Tuning a minibinder against a conserved protein

The target, known as "Conserved protein" and possibly shown as a single domain: MKDIKVWLTEKQLKRTAEILKERGYDVFLVENREEAKNIVLKLIPENATVGIGGSITIREIGVIEELEKRGNKVIHHWKEGLSPEEDLEIRRQELISDVFLSSVNALTFSGEIVNMEAIGNRVAAQIFGPKKVIVVVGRNKLVINLETAIWRIKNVVTPLNARRLRLELPCAEEGYCVDCNHPKRICRITTILEAPPARTPFTVILVNEDLGF

The starting minibinder, 66 residues long: QKKTPYGGYTEAELLLIAALEDLKDAAPSPEIYEKGFKSYMRSYYRYAKRVGDEEAARRFLALLRQ

In silico complex, binder last:
């Protein structure tokens, strides 16, 4: 079964990469997180400001420290001691960076990029604001279609994030979506990109390794 | 429909099997596998029909009726 899964994954990643190119994205297909980090460092000029939306994937490839070490101004909100007002202001500043760096929640076989989030800065920056967008996508984010993408996000990704953030939500308690309307729900905004925004260069780095949820 | 080097499974069948294994591995609770089964089956049935995998489509439809 693992040899079959490796074969299928490589085949499907290559197919999806070609479809993304046809939709107008710049696309890189790499084997692991170290290669993904190296491509990100190559694509981002040393004098660029870099906005980073909250992402386990971006932290897992280890690029944040390397960008700061080489002198890039990195704007991110995963810092200790921020007041709620300071956190929100940093999130606003992510939108006006030279390069915005993020993950995605799901990528369909047809090349649709799907995100769902609570505060909105990550999805907004992918839509408009930064001069360039780079997303890093682990192979586990590939799903067959939009219906499966939204289902997986609501039933796997959202409950896991709610548990990680120690939120008292029905999906965290149950371990799957119960279609609640809890006032503190984190599944507030769903976006679907069918193509890159018309005036924003948009790079997708597909990684043949599991990253994030 | 195109058979694979892995015996009596078509590509659409292998994709579903891999997706269900990934769901099982990622799931925050075991109930999600049962909850997701019909949803995934419906999506993979539609895919099988779209790509002309008649055998996979027939098998997925039979499983949905159970």
């Amino acid at each position: 079964m693992k040899d079959i899964k490796v074969w299928l994954t490589e085949k499907q990643l290559k197919r999806t990469a070609e479809i993304l190119k046809e939709r107008g994205y710049d696309v890189f297909l790499v084997e692991n997180r170290e290669e993904a980090k190296n491509i990100v460092l190559k694509l981002i000029p040393e004098n660029a400001t870099v906005g980073i939306g909250g992402s386990i994937t971006i932290r897992e490839i280890g690029v944040i420290e390397e960008l700061e070490k080489r002198g890039n101004k990195v704007i991110h909100h995963w810092k200790e001691g921020l007041s709620p007002e300071e956190d929100l202001e940093i999130r606003r500043q992510e939108l006006i960076s030279d390069v915005f760096l993020s993950s995605v929640n799901a990528l369909t076989f047809s090349g649709e990029i799907v995100n769902m989030e609570a505060i909105g800065n990550r999805v907004a920056a992918q839509i408009f604001g930064p001069k360039k967008v780079i997303v890093v996508v682990g192979r586990n984010k590939l799903v067959i279609n939009l219906e499966t993408a939204i289902w997986r996000i609501k039933n796997v990704v959202t409950p896991l994030n709610a548990r990680r953030l120690r939120l008292e939500l029905p999906c965290a308690e149950e371990g799957y979506c119960v279609d609640c309307n809890h006032p503190k729900r984190i599944c507030r905004i769903t976006t679907i990109l069918e193509a890159p925004p018309a005036r924003t260069p948009f790079t997708v780095i597909l990684v043949n390794e599991d990253l994030g949820f | 429909q195109k058979k694979t080097p892995y015996g009596g499974y078509t590509e659409a069948e292998l994709l579903l099997i891999a997706a269900l294994e990934d769901l099982k591995d990622a799931a925050p609770s075991p109930e999600i596998y049962e909850k997701g089964f019909k949803s995934y089956m419906r999506s993979y049935y539609r895919y099988a029909k779209r790509v002309g995998d008649e055998e996979a489509a027939r098998r997925f439809l039979a499983l949905l009726r159970q």

The site is mostly helical. The binder's first helix lies against the target's N-terminal segment, from Met1 to Arg15, while its second helix covers target Ile144, Trp151 and Tyr176. All structures and binding outcomes here are computed rather than measured. Each candidate is made from, and compared with, the best design so far, called the template.

1. Q: What does valine in place of Ala18 do in the binder's first helix? A: Predicted affinity rises. Alanine only grazes target Lys5 and Leu8, whereas valine rests against both. Its branched hydrocarbon probably fills spare room, outweighing a lost contact between binder Ile17 and target Met1. Val18 joins the template.

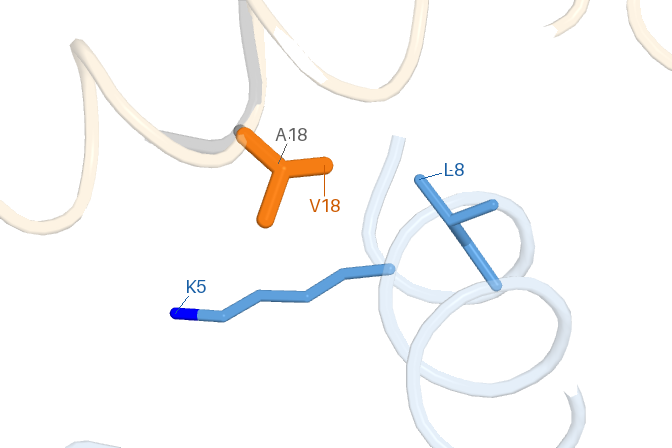
Valine (orange) in place of Ala18 (gray), with target Lys5 and Leu8 in blue. Throughout, dashed lines are the polar contacts of just the one model drawn; the text goes by what most predictions agree on, which may be fewer bonds.

2. Q: What about aspartate in place of Glu11, in the same helix? A: Predicted affinity falls sharply, so Glu11 stays. Glutamate touches target Leu8 and forms salt bridges with Lys11 and Arg15, but the candidate cannot be placed reliably on the target. Aspartate keeps the charge and is one carbon shorter, suggesting that reach matters here.

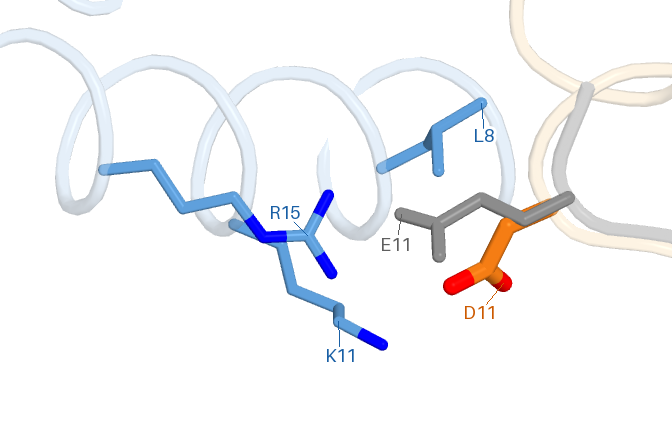
Aspartate in place of Glu11, with target Leu8, Lys11 and Arg15.

3. Q: How does phenylalanine in place of Tyr47, in the second helix, fare? A: Predicted affinity falls steeply, and the template is unchanged. Either ring meets target Ile144, so the local contact does not explain why removing a hydroxyl costs so much. Elsewhere, binder Pro28 loses its backbone hydrogen bond to target Arg163, and binder Lys35 leaves target Trp151.

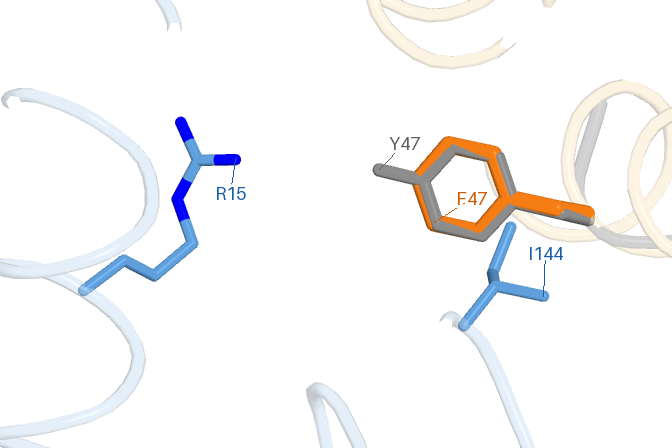
Phenylalanine in place of Tyr47, with target Arg15 and Ile144.

4. Q: What follows from tyrosine in place of Ile32, early in the second helix? A: Predicted affinity holds about level, and the mutation is dropped. Tyrosine keeps isoleucine's contacts with target Trp151 and Tyr176, but not Asn155. Binder Lys35 gains a hydrogen bond to the backbone of target Cys177, while binder Pro28 loses target Leu160, Arg163 and Gly175. Such gains and losses may cancel.

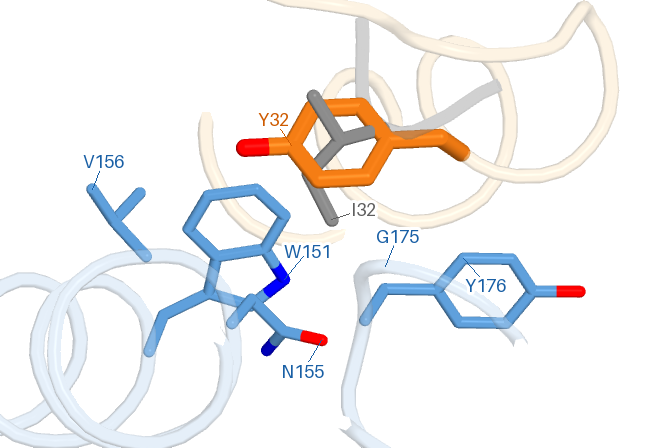
Tyrosine in place of Ile32, with target Trp151, Asn155 and Tyr176.

5. Q: What if the second helix takes phenylalanine in place of Lys35 and valine in place of Tyr44? A: Predicted affinity falls a long way, and neither is kept. In the template, Lys35 lies against target Trp151 and Tyr176, and Tyr44 against target Ile144. The candidate has no dependable modelled placement. Valine may be too short to cover Ile144, but the mutations cannot be judged separately.

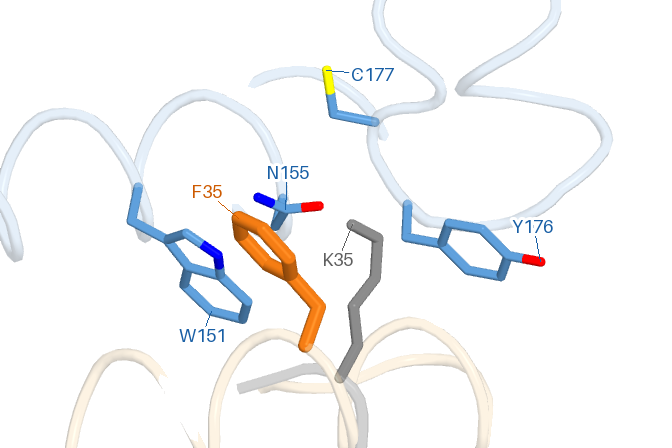
Phenylalanine in place of Lys35, overlaid on the template's pose, with target Trp151, Asn155 and Tyr176.

6. Q: What does isoleucine in place of Glu31 do near the start of the second helix? A: Predicted affinity hardly moves, so Glu31 remains. Both side chains lean on target Tyr176, and binder Ser29 gains contact with target Gly175. The position seems indifferent to whether a charged or a hydrophobic residue meets the ring.

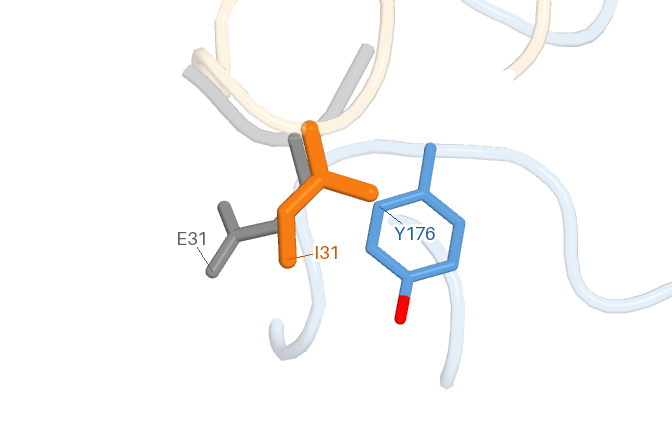
Isoleucine in place of Glu31, with target Tyr176.

7. Q: What about isoleucine in place of Ser39 with threonine in place of Arg46, both in the second helix? A: Predicted affinity rises, and both enter the template. Ser39 touches target Trp151; isoleucine also reaches Glu147. Thr46 gives up arginine's salt bridge to target Glu147 and makes no lasting contact, while binder Lys35 leaves Trp151. Better hydrophobic cover of the tryptophan may outweigh these losses, though neither mutation is tested alone.

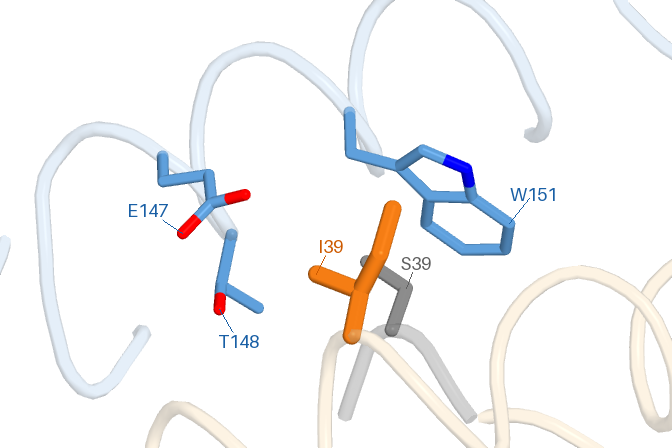
Isoleucine in place of Ser39, with target Glu147, Thr148 and Trp151.

8. Q: How does the second helix respond to alanine in place of Ile32? A: Predicted affinity rises, and Ala32 is carried forward. Isoleucine presses on target Trp151, Asn155 and Tyr176, which alanine merely brushes, and binder Pro28 now reaches Asn155. A small, helix-favoring residue may let the neighboring loop settle against the target in a way that isoleucine and tyrosine do not.

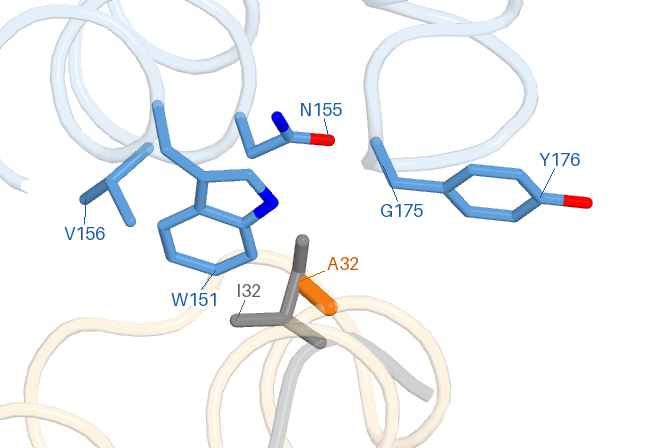
Alanine in place of Ile32, with target Trp151, Asn155, Gly175 and Tyr176.

9. Q: What comes of methionine in place of Glu21, in the first helix? A: Predicted affinity stays about the same, and the template keeps Glu21. Methionine lies against target Met1, which glutamate scarcely reaches. Chain ends are often mobile, so this closer contact may be worth little.

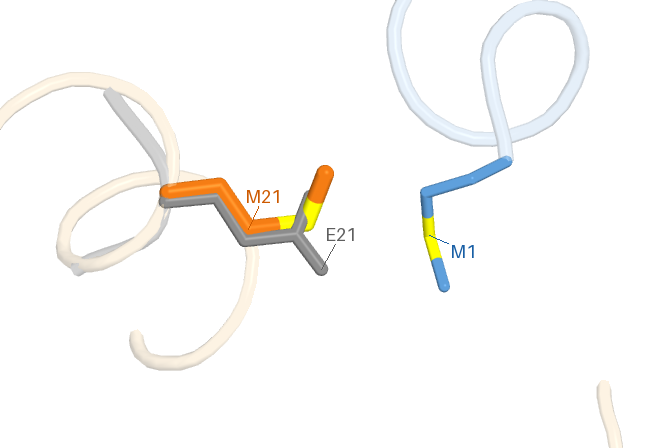
Methionine in place of Glu21, with target Met1.

10. Q: And tyrosine in place of Lys35, in the second helix? A: Predicted affinity is essentially unchanged, so Lys35 stays. Both residues contact target Tyr176, and an aromatic ring apparently offers no more there than lysine's long carbon chain.

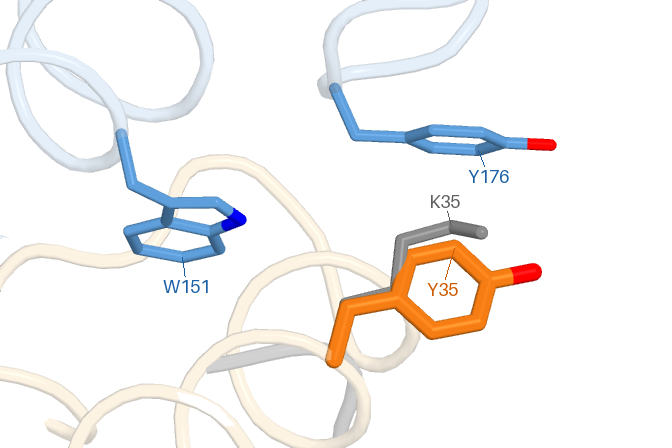
Tyrosine in place of Lys35, with target Trp151 and Tyr176.

11. Q: What happens with glutamate in place of Tyr40, midway along the second helix? A: Predicted affinity falls heavily, and Tyr40 is retained. Tyrosine sits against target Thr148 and Trp151, whereas glutamate only skims Ile144 and Thr148. Binder Pro28 also loses target Pro159 and its hydrogen bond to Arg163. The likely cost is trading a broad ring for a charge that prefers water.

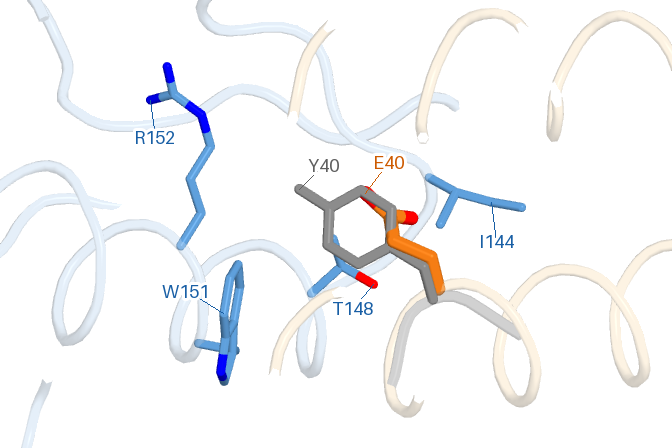
Glutamate in place of Tyr40, with target Ile144, Thr148 and Trp151.

12. Q: What if the second helix carries arginine in place of Lys35 and phenylalanine in place of Tyr47? A: Predicted affinity is roughly steady, and neither is adopted. Position 35 still meets target Tyr176, and position 47 target Ile144. Phenylalanine is costly in candidate 3, so either the arginine or the intervening template changes may make it tolerable here.

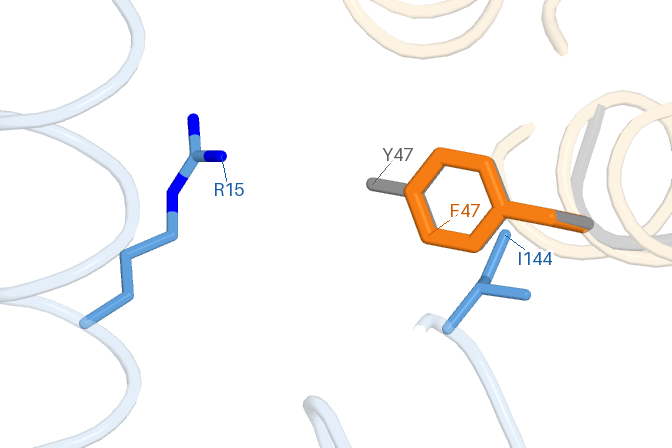
Phenylalanine in place of Tyr47, with target Arg15 and Ile144.

13. Q: How does asparagine in place of Ala32, in the second helix, fare? A: Predicted affinity falls sharply, so Ala32 stays. Where alanine sits lightly, asparagine hydrogen-bonds to target Asn155 and rests on Tyr176. Binder Pro28, however, exchanges target Asn155, Val156 and Pro159 for Tyr176. Since isoleucine and tyrosine perform alike here, size alone is an unlikely cause; the polar amide may draw the loop out of position.

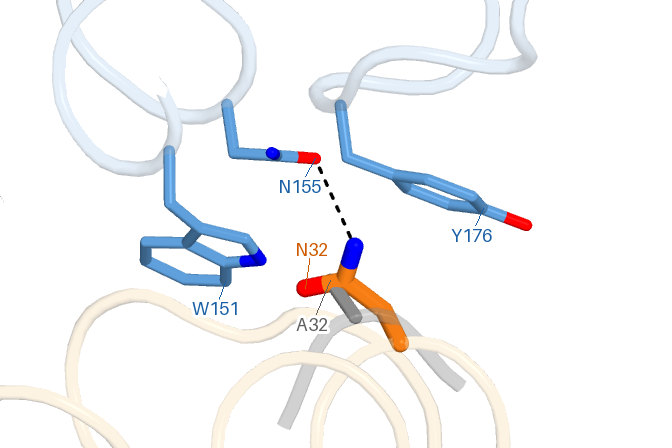
Asparagine in place of Ala32, the template overlaid on the new pose, with target Trp151, Asn155 and Tyr176.

14. Q: What about serine in place of Ala26, in the first helix, with lysine in place of Ile39, in the second? A: Predicted affinity falls greatly, and both are discarded. In the template, Ala26 grazes target Arg152, Val156 and Leu160, and Ile39 covers target Trp151. The candidate sits differently: Ser26 meets target Ile56 and Phe213, with a hydrogen bond between its backbone and Phe213's, and Lys39 lies near the similarly charged target Arg59. Added polarity may disfavor the original site, but either mutation could be responsible.

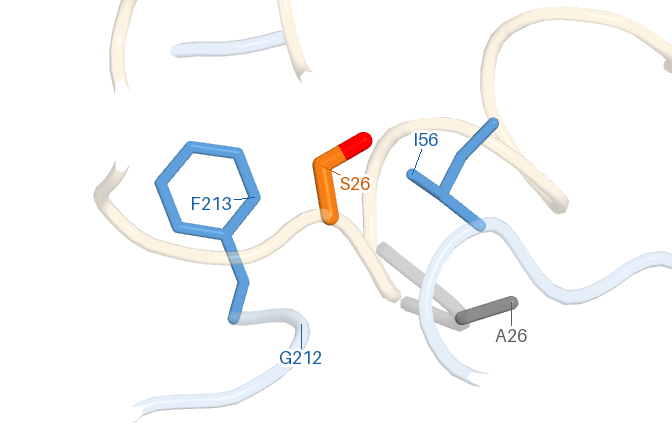
Serine in place of Ala26, the template overlaid on the new pose, with target Ile56, Gly212 and Phe213.

15. Q: What does arginine in place of Lys35 do alone in the second helix? A: Predicted affinity shows little change, and the template stands. Both long, positive side chains lie against target Tyr176. This hints that candidate 12 tolerates phenylalanine because of its template rather than its arginine.

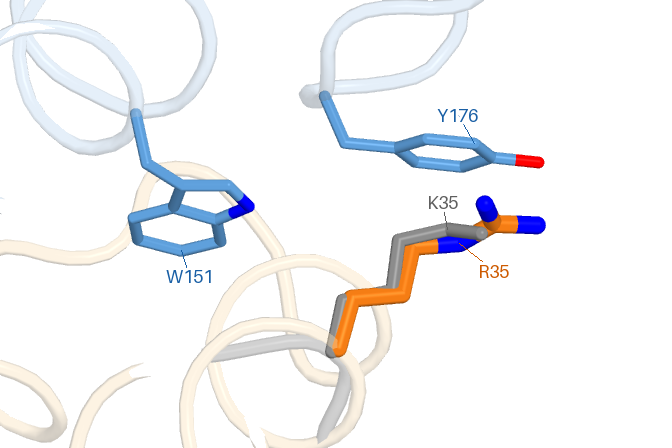
Arginine in place of Lys35, with target Trp151 and Tyr176.

The best design is candidate 8, which carries Val18, Ala32, Ile39 and Thr46. Its predicted affinity is far above that of the starting design, and its interface is modelled with confidence.

Its sequence: QKKTPYGGYTEAELLLIVALEDLKDAAPSPEAYEKGFKIYMRSYYTYAKRVGDEEAARRFLALLRQ

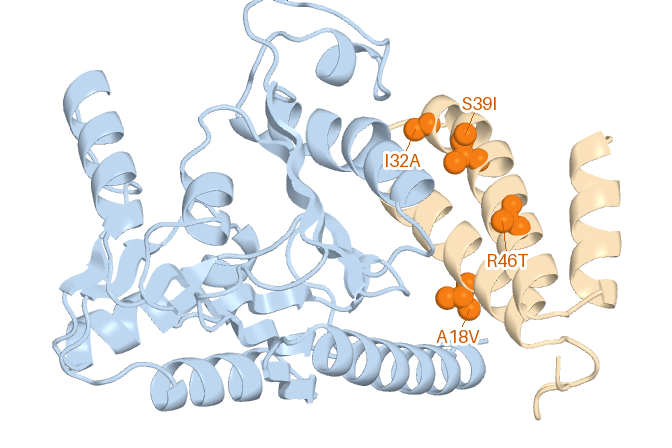
The final complex, with the target pale blue, the binder pale orange and side chains that differ from the start as orange spheres.

Along the binder's first helix, the predictions favor a compact hydrophobic residue at 18, against target Lys5 and Leu8, and glutamate at 11, long enough to reach target Lys11 and Arg15. Along the second, they favor alanine at 32 and tyrosine at 40, with isoleucine at 39 covering target Trp151, a gain seen only alongside Thr46. Binder Tyr44 and Tyr47 cover target Ile144 and are safest retained. Binder Pro28 appears to anchor the loop between the helices, although it is never mutated.

Binder positions 21, 31 and 35 accept the single mutations tried without predicted benefit. The predictions argue against shortening Glu11, placing asparagine at 32 or glutamate at 40, and making 26 and 39 polar together.